Nanobody designs against a PqqD family protein from Actinomadura

The site on this Actinomadura PqqD family protein posed a mixed chemical problem. Its helices presented nonpolar side chains interspersed with polar ones, while the adjoining loops offered acidic groups and exposed backbone. A binder had to cover the greasy surface without leaving polar groups buried and unpaired. All structures and binding effects below were predicted by computation, and none was measured.

Target sequence: MTTKYSIARYRAEARREPFAVELDSGDTLAILPPKSASVLELDPSLSTAEVLKRLAGDSYQALVDAVGDEDASVLVAVMKDMQKHFGLGG

Starting binder, a 120-residue nanobody (VHH): QVQLQESGGGLVQAGGSLRLSCAASGSISSILVMGWYRQAPGKQRELLASILIFGTTKYADSVKDRFTISRDNAKNTVYLQINSLKPEDTAVYYCNSRNLTNGGEDYDYWGQGTQVTVSS

Computed backbone of the complex, before any changes:
Amino acid sequence: MTTKYSIARYRAEARREPFAVELDSGDTLAILPPKSASVLELDPSLSTAEVLKRLAGDSYQALVDAVGDEDASVLVAVMKDMQKHFGLGG
Amino acid sequence: QVQLQESGGGLVQAGGSLRLSCAASGSISSILVMGWYRQAPGKQRELLASILIFGTTKYADSVKDRFTISRDNAKNTVYLQINSLKPEDTAVYYCNSRNLTNGGEDYDYWGQGTQVTVSS
């Protein structure tokens, strides 16, 4: 018997909801889970922008636009909550 | 506006161990990376280990088998466990934090350092 493992099964079992941020407009920004390749690239030598791009993916610019006028601690808090929501630990 | 306070240095015999601590205070909400550096007399300051707020670590090749960085998020403290100490590890050890500024750039804060002296 040959044991065979399937990405499709792992994908189906990996339920990760988008990270939803309510904007001041009342709209919701839904940030999809980061791709595995982006997570593997995370490294303490990256700049903050590089870390955020890997976490937020296609939603990077929308997130920056939403919090760009806020104190930096707001963005860092959002990044911490995204990491927890997506189960990224290190 | 971040204050970093190192502790745990001292005199230790070769082959011994120390655990260094760095407590962060002040504007700590914007810290993304904390790290440990050292500087021996007449040498450039060198990076030893760093840790991203998400827990990912990186080590200098010269120390990765002997040094371990960790953090306690509840205390805003990072640690450096330094094992199998050699006389060449004698240096001032500095804590560093990398913060996001309101201008969107990274900024480094430094502690005052703690002396580690390894005797043979």

Residues were numbered sequentially along each chain, without an antibody numbering scheme. Each design was made from, and compared with, the parent sequence, meaning the best binder up to that point.

1. F54->D replaced a CDR2 ring that lay against target V51, L55, M79 and Q83 and whose backbone hydrogen-bonded to target G90. Within the binder, the change decreased predicted affinity. No reliable bound arrangement emerged, probably because a carboxylate is costly to bury in this largely nonpolar pocket. The edit was dropped.

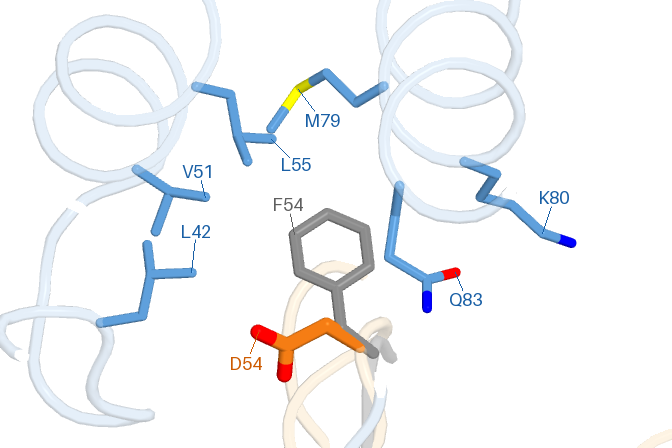
F54->D laid onto the earlier design's pose near target V51, L55, M79 and Q83, with the old side chain gray, the new one orange and target residues blue. Here and below, any dashes link polar atoms that lie close in one sampled model; the discussion ignores those that don't recur across predictions.

2. T57->W enlarged a CDR2 residue that only grazed target P44. Relative to the parent sequence, the edit seemed to leave modelled complex formation about unchanged. The tryptophan also just brushed P44, so its extra surface apparently went unused. Threonine stayed.

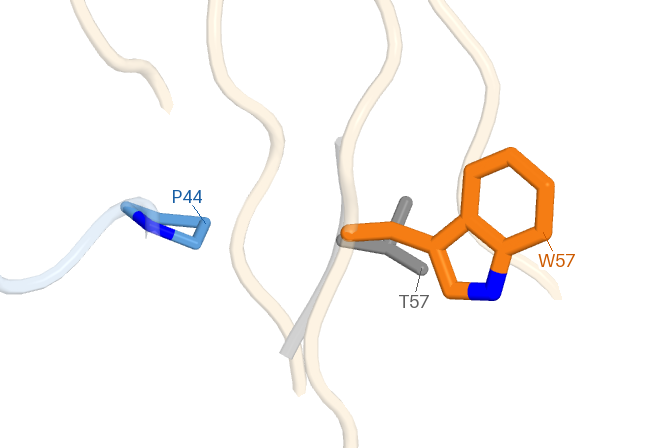
T57->W beside target P44.

3. T56->I altered a CDR2 residue in marginal contact with target L42, P44 and G90. Applied to this binder, the edit was predicted to be beneficial for binding. I56 settled against L42, and binder K58 gained close contact with target D43. Exchanging a hydroxyl for hydrocarbon plausibly gave the leucine a better partner. This design became the parent sequence.

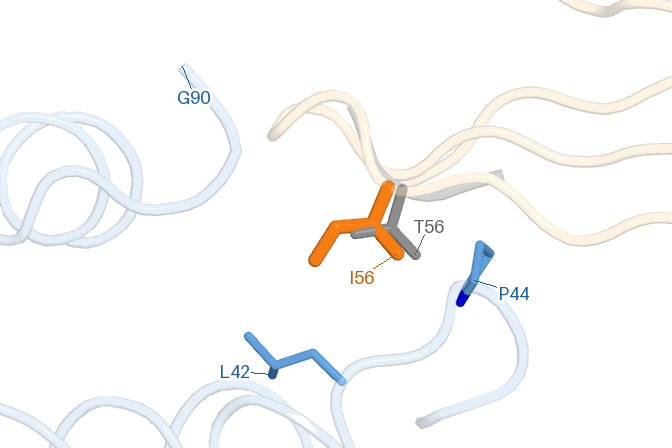
T56->I with target L42, P44 and G90.

4. L32->I moved the branch point of a CDR1 side chain that rested on target T48, V76 and M79. The change increased predicted affinity. I32 kept T48 and V76 but no longer reached M79, so the contacts did not explain the gain. The edit was carried forward.

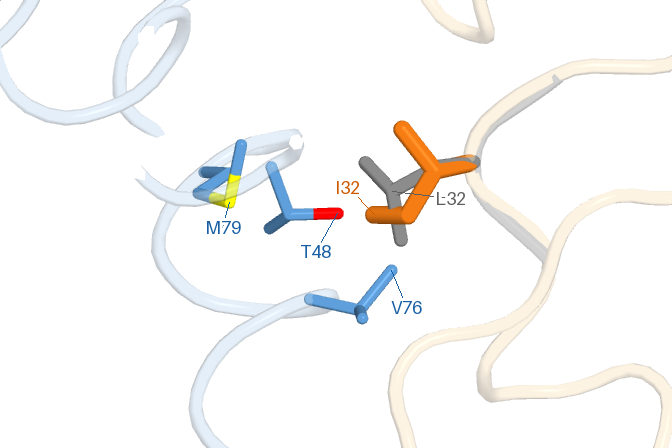
L32->I with target T48, V76 and M79.

5. F54->Y added a hydroxyl to the ring seated among target V51, L55, M79 and Q83. Relative to the parent sequence, it seemed to strongly disfavor modelled complex formation. Y54 retained only Q83, and the backbone hydrogen bond to target G90 disappeared. The pocket probably could not accommodate the longer, polar tip. Phenylalanine stayed.

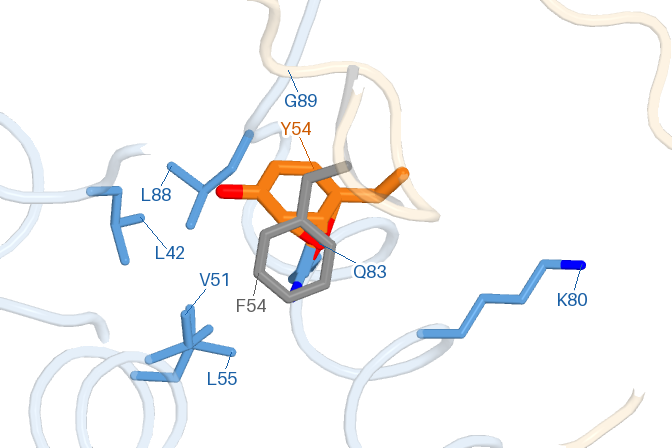
F54->Y with target L42, V51, L55, K80 and Q83.

6. S30->T, F54->I, T57->W and L100->I were made together. S30 had skimmed target A72 and V76, F54 had filled the pocket at L55 and M79, T57 had grazed P44, and L100 in CDR3 had covered T48, A72, L75 and V76. The set was predicted to be beneficial and was kept. T30 met target A72 and S73, I54 met L42, L55, M79 and Q83, W57 reached G90, and I100 retained only T48. Binder G55 took over the backbone hydrogen bond to G90, binder L52 gained target D43 and V51, and binder I32 lost V76. CDR2 may have seated better, but no single edit could be credited.

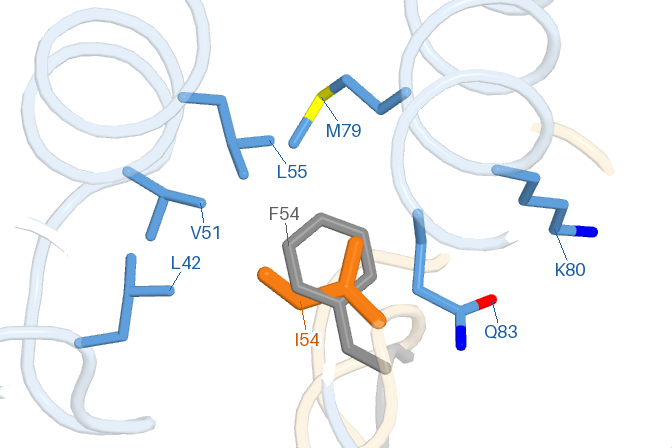
F54->I with target L42, V51, L55, M79, K80 and Q83.

7. S29->D put a charge on a CDR1 residue at the fringe of target S73 and V76. The change did not appreciably alter predicted affinity. D29 leaned on S73, and binder K58 gained contact with target D43. This rim position probably left the carboxylate solvated, with little cost or reward. The edit was not kept.

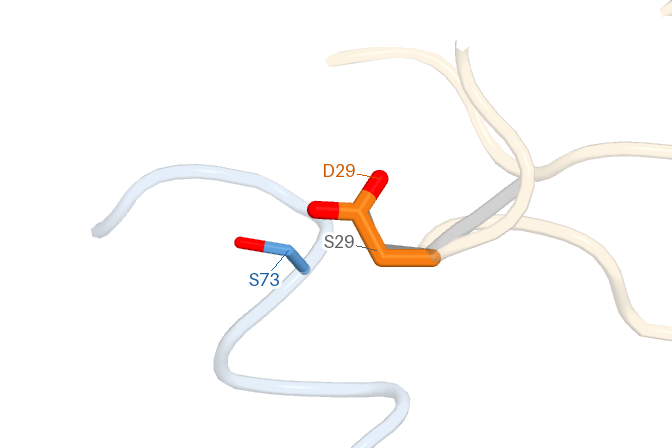
S29->D beside target S73.

8. R98->W removed the CDR3 arginine that hydrogen-bonded to the backbone of target P44 and L46. The edit seemed to strongly disfavor modelled complex formation and was discarded. The binder could not be placed with confidence. A rigid indole presumably could not reproduce the reach and multiple donors that guanidinium offered the loop carbonyls.

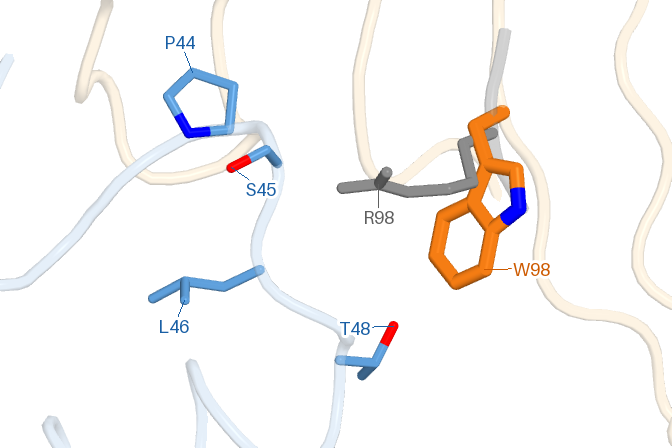
R98->W with target P44, S45, L46 and T48.

9. I32->D, S50->N, G55->K and D106->N were combined. I32 had contacted target T48 and M79, S50 had lain against P44, G55 had bonded to the G90 backbone, and D106 had hydrogen-bonded to T48, including its backbone. The set was predicted to be highly detrimental and was dropped. No dependable complex was obtained. A buried charge at 32, lost glycine flexibility at 55 or a weaker acceptor at 106 could each have contributed.

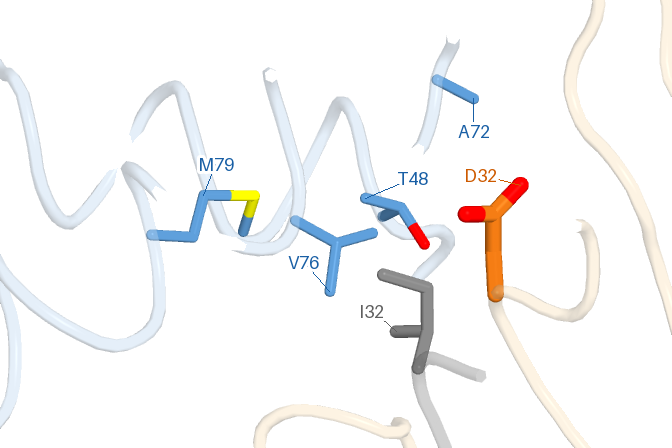
I32->D with target T48, A72, V76 and M79.

10. I32->V shortened the side chain touching target T48 and M79 by one carbon. Predicted affinity stayed about the same. V32 held T48 but lost M79, while binder K58 gained contact with target D43. A smaller aliphatic group was apparently sufficient here. The parent sequence kept isoleucine.

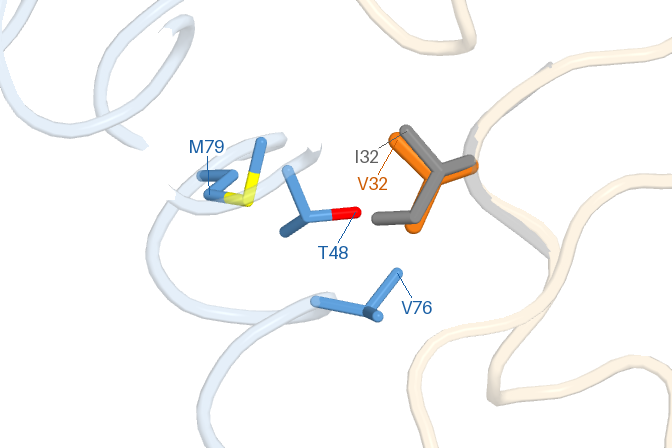
I32->V with target T48, V76 and M79.

11. I53->V trimmed the CDR2 residue lying along target K80. The edit seemed to leave modelled complex formation essentially unaffected. Valine preserved the K80 contact, suggesting that the deleted carbon had contributed little. The edit was not adopted.

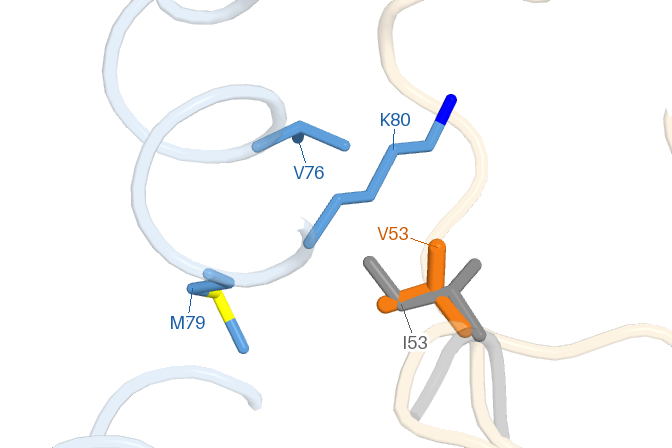
I53->V with target V76, M79 and K80.

12. I32->F, V33->A, I56->G and N102->S formed the next design. I32 had touched target T48 and M79, V33 had touched P44, I56 had touched L42, and N102 had hydrogen-bonded to D71 and the A72 backbone. Together the edits were predicted to be highly detrimental and were discarded. F32 added target V51, but A33 and S102 made no lasting contact, and G56 only skirted the loop. Despite small gains at binder I54 and I100, binder L52 lost V51, G55 lost its bond to G90, and K58 lost its salt bridge to target D43. Shrinking several interface residues at once probably contributed, though the ring's own effect remained unresolved.

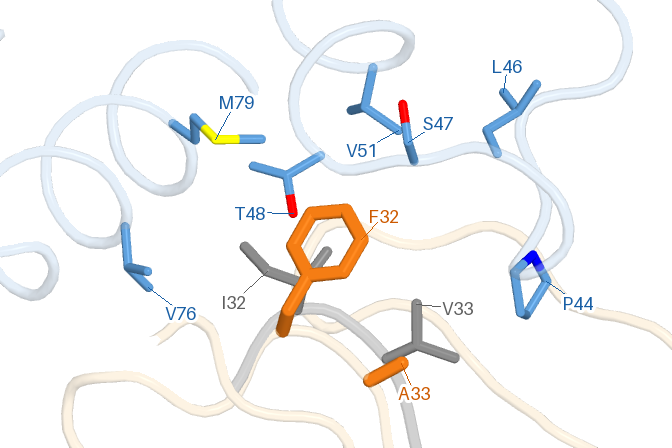
I32->F and V33->A with target P44, T48, V51, V76 and M79.

13. I28->T, I32->M, I51->V and N99->V were introduced together. I32 had rested on target T48 and M79, I51 had brushed P44, and I28 and N99 had no persistent target contact. The changes increased predicted affinity and were all carried forward. M32 kept the same partners, V51 still brushed P44, and T28 and V99 stayed off the target, while binder D106 gained target S47. A flexible methionine or altered loop shapes may have helped, but the contacts did not settle the cause.

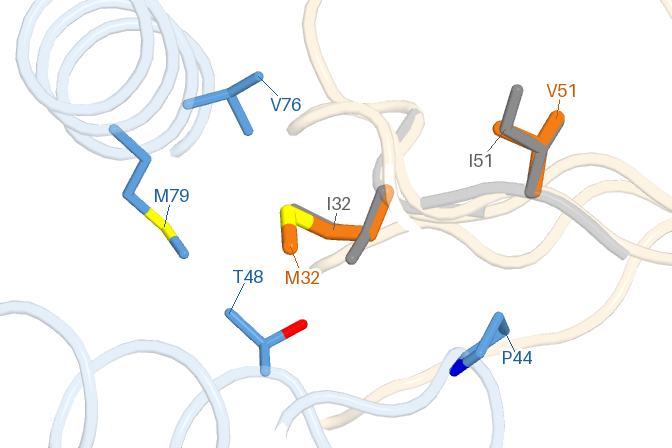
I32->M and I51->V with target P44, T48, V76 and M79.

14. M32->Y exchanged the flexible chain on target T48 and M79 for a phenol. The edit seemed to strongly disfavor modelled complex formation. Y32 lay against target S47 and T48, away from M79. Binder R98 lost its hydrogen bonds to the P44 and L46 backbone, and binder N102 loosened against target D71. The bulky ring probably disturbed the seating of CDR3. Methionine stayed.

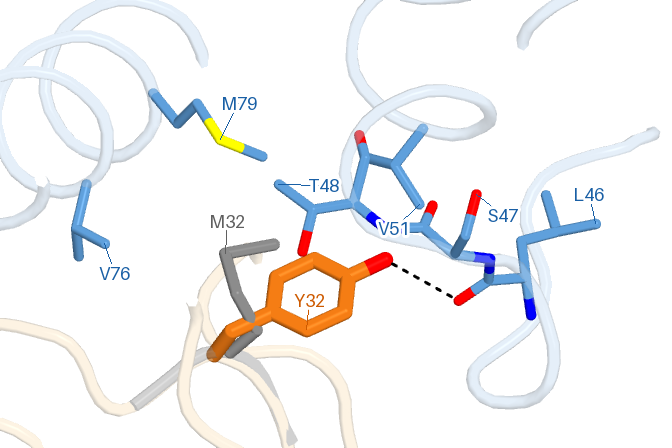
M32->Y with target L46, S47, T48, V51 and M79.

15. S29->G, L52->F, R98->Q and D106->Y were combined. S29 had skimmed target S73 and V76, L52 had covered P44 and V51, R98 had bonded to the P44 and L46 backbone, and D106 had touched S47 and bonded to T48. The set was predicted to be highly detrimental and was dropped. No credible binding arrangement resulted. Losing the arginine was a likely contributor, given design 8, although the other edits were not tested separately.

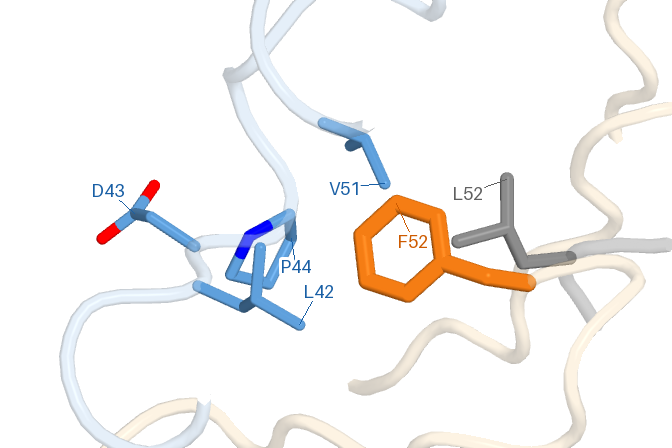
L52->F with target L42, D43, P44 and V51.

16. S29->N, I31->V, I54->P and K58->R were made together. S29 and I31 had grazed target V76, S29 also S73; I54 had sat among L42, L55, M79 and Q83; and K58 had touched P44 and formed a salt bridge with D43. The changes greatly decreased predicted affinity and were not kept. N29 met S73, V31 still grazed V76, and R58 preserved the lysine's contacts. P54, however, left the pocket for target G89 and G90, taking over the backbone bond from binder G55, while binder I53 moved from target K80 to L88. The vacated pocket was a plausible cause, though not an isolated one.

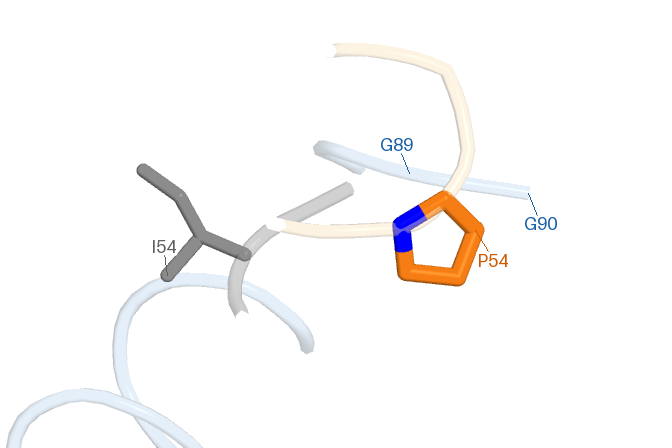
I54->P near target G89 and G90, with the old binder laid onto the new pose.

17. S50->L enlarged a residue in faint contact with target P44. Relative to the parent sequence, the edit seemed to disfavor modelled complex formation. L50 pressed against P44 and binder W57 gained target G90, so the contacts did not explain the decline, although crowding was possible. Serine stayed.

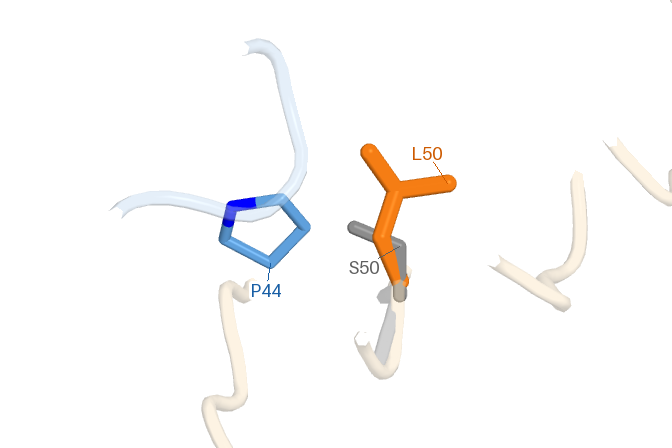
S50->L beside target P44.

Design 13 was the best overall, with a confidently modelled interface and far better predicted binding than the start. It carried I28->T, S30->T, L32->M, I51->V, F54->I, T56->I, T57->W, N99->V and L100->I.

Final binder: QVQLQESGGGLVQAGGSLRLSCAASGSTSTIMVMGWYRQAPGKQRELLASVLIIGIWKYADSVKDRFTISRDNAKNTVYLQINSLKPEDTAVYYCNSRVITNGGEDYDYWGQGTQVTVSS

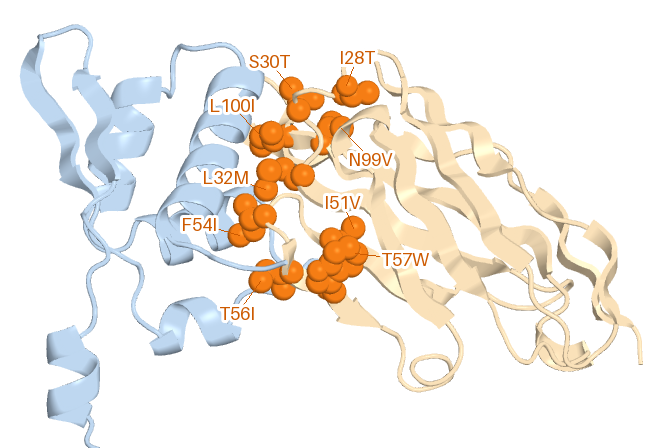
The whole final complex, with the target pale blue, the binder pale orange and side chains that differ from the start as orange spheres.

The predictions favored a nonpolar core flanked by specific polar contacts. At binder position 54, they favored isoleucine or phenylalanine in the pocket around target L55, M79 and Q83. Position 56 did better with isoleucine against target L42, and position 32 suited an aliphatic chain or methionine over T48. Binder L52, I53 and I100 completed the nonpolar surface, with valine tolerated at 53.

Among the polar contacts, the clearest preference was for binder R98 against the target P44 and L46 backbone. The best design also paired binder K58 with target D43, G55 with G90, N102 with D71 and A72, and D106 with T48, although these positions were edited only in groups. The predictions argued against aspartate or tyrosine at 54, tyrosine at 32, tryptophan at 98 and leucine at 50, and designs that stripped several polar contacts at once also fared poorly.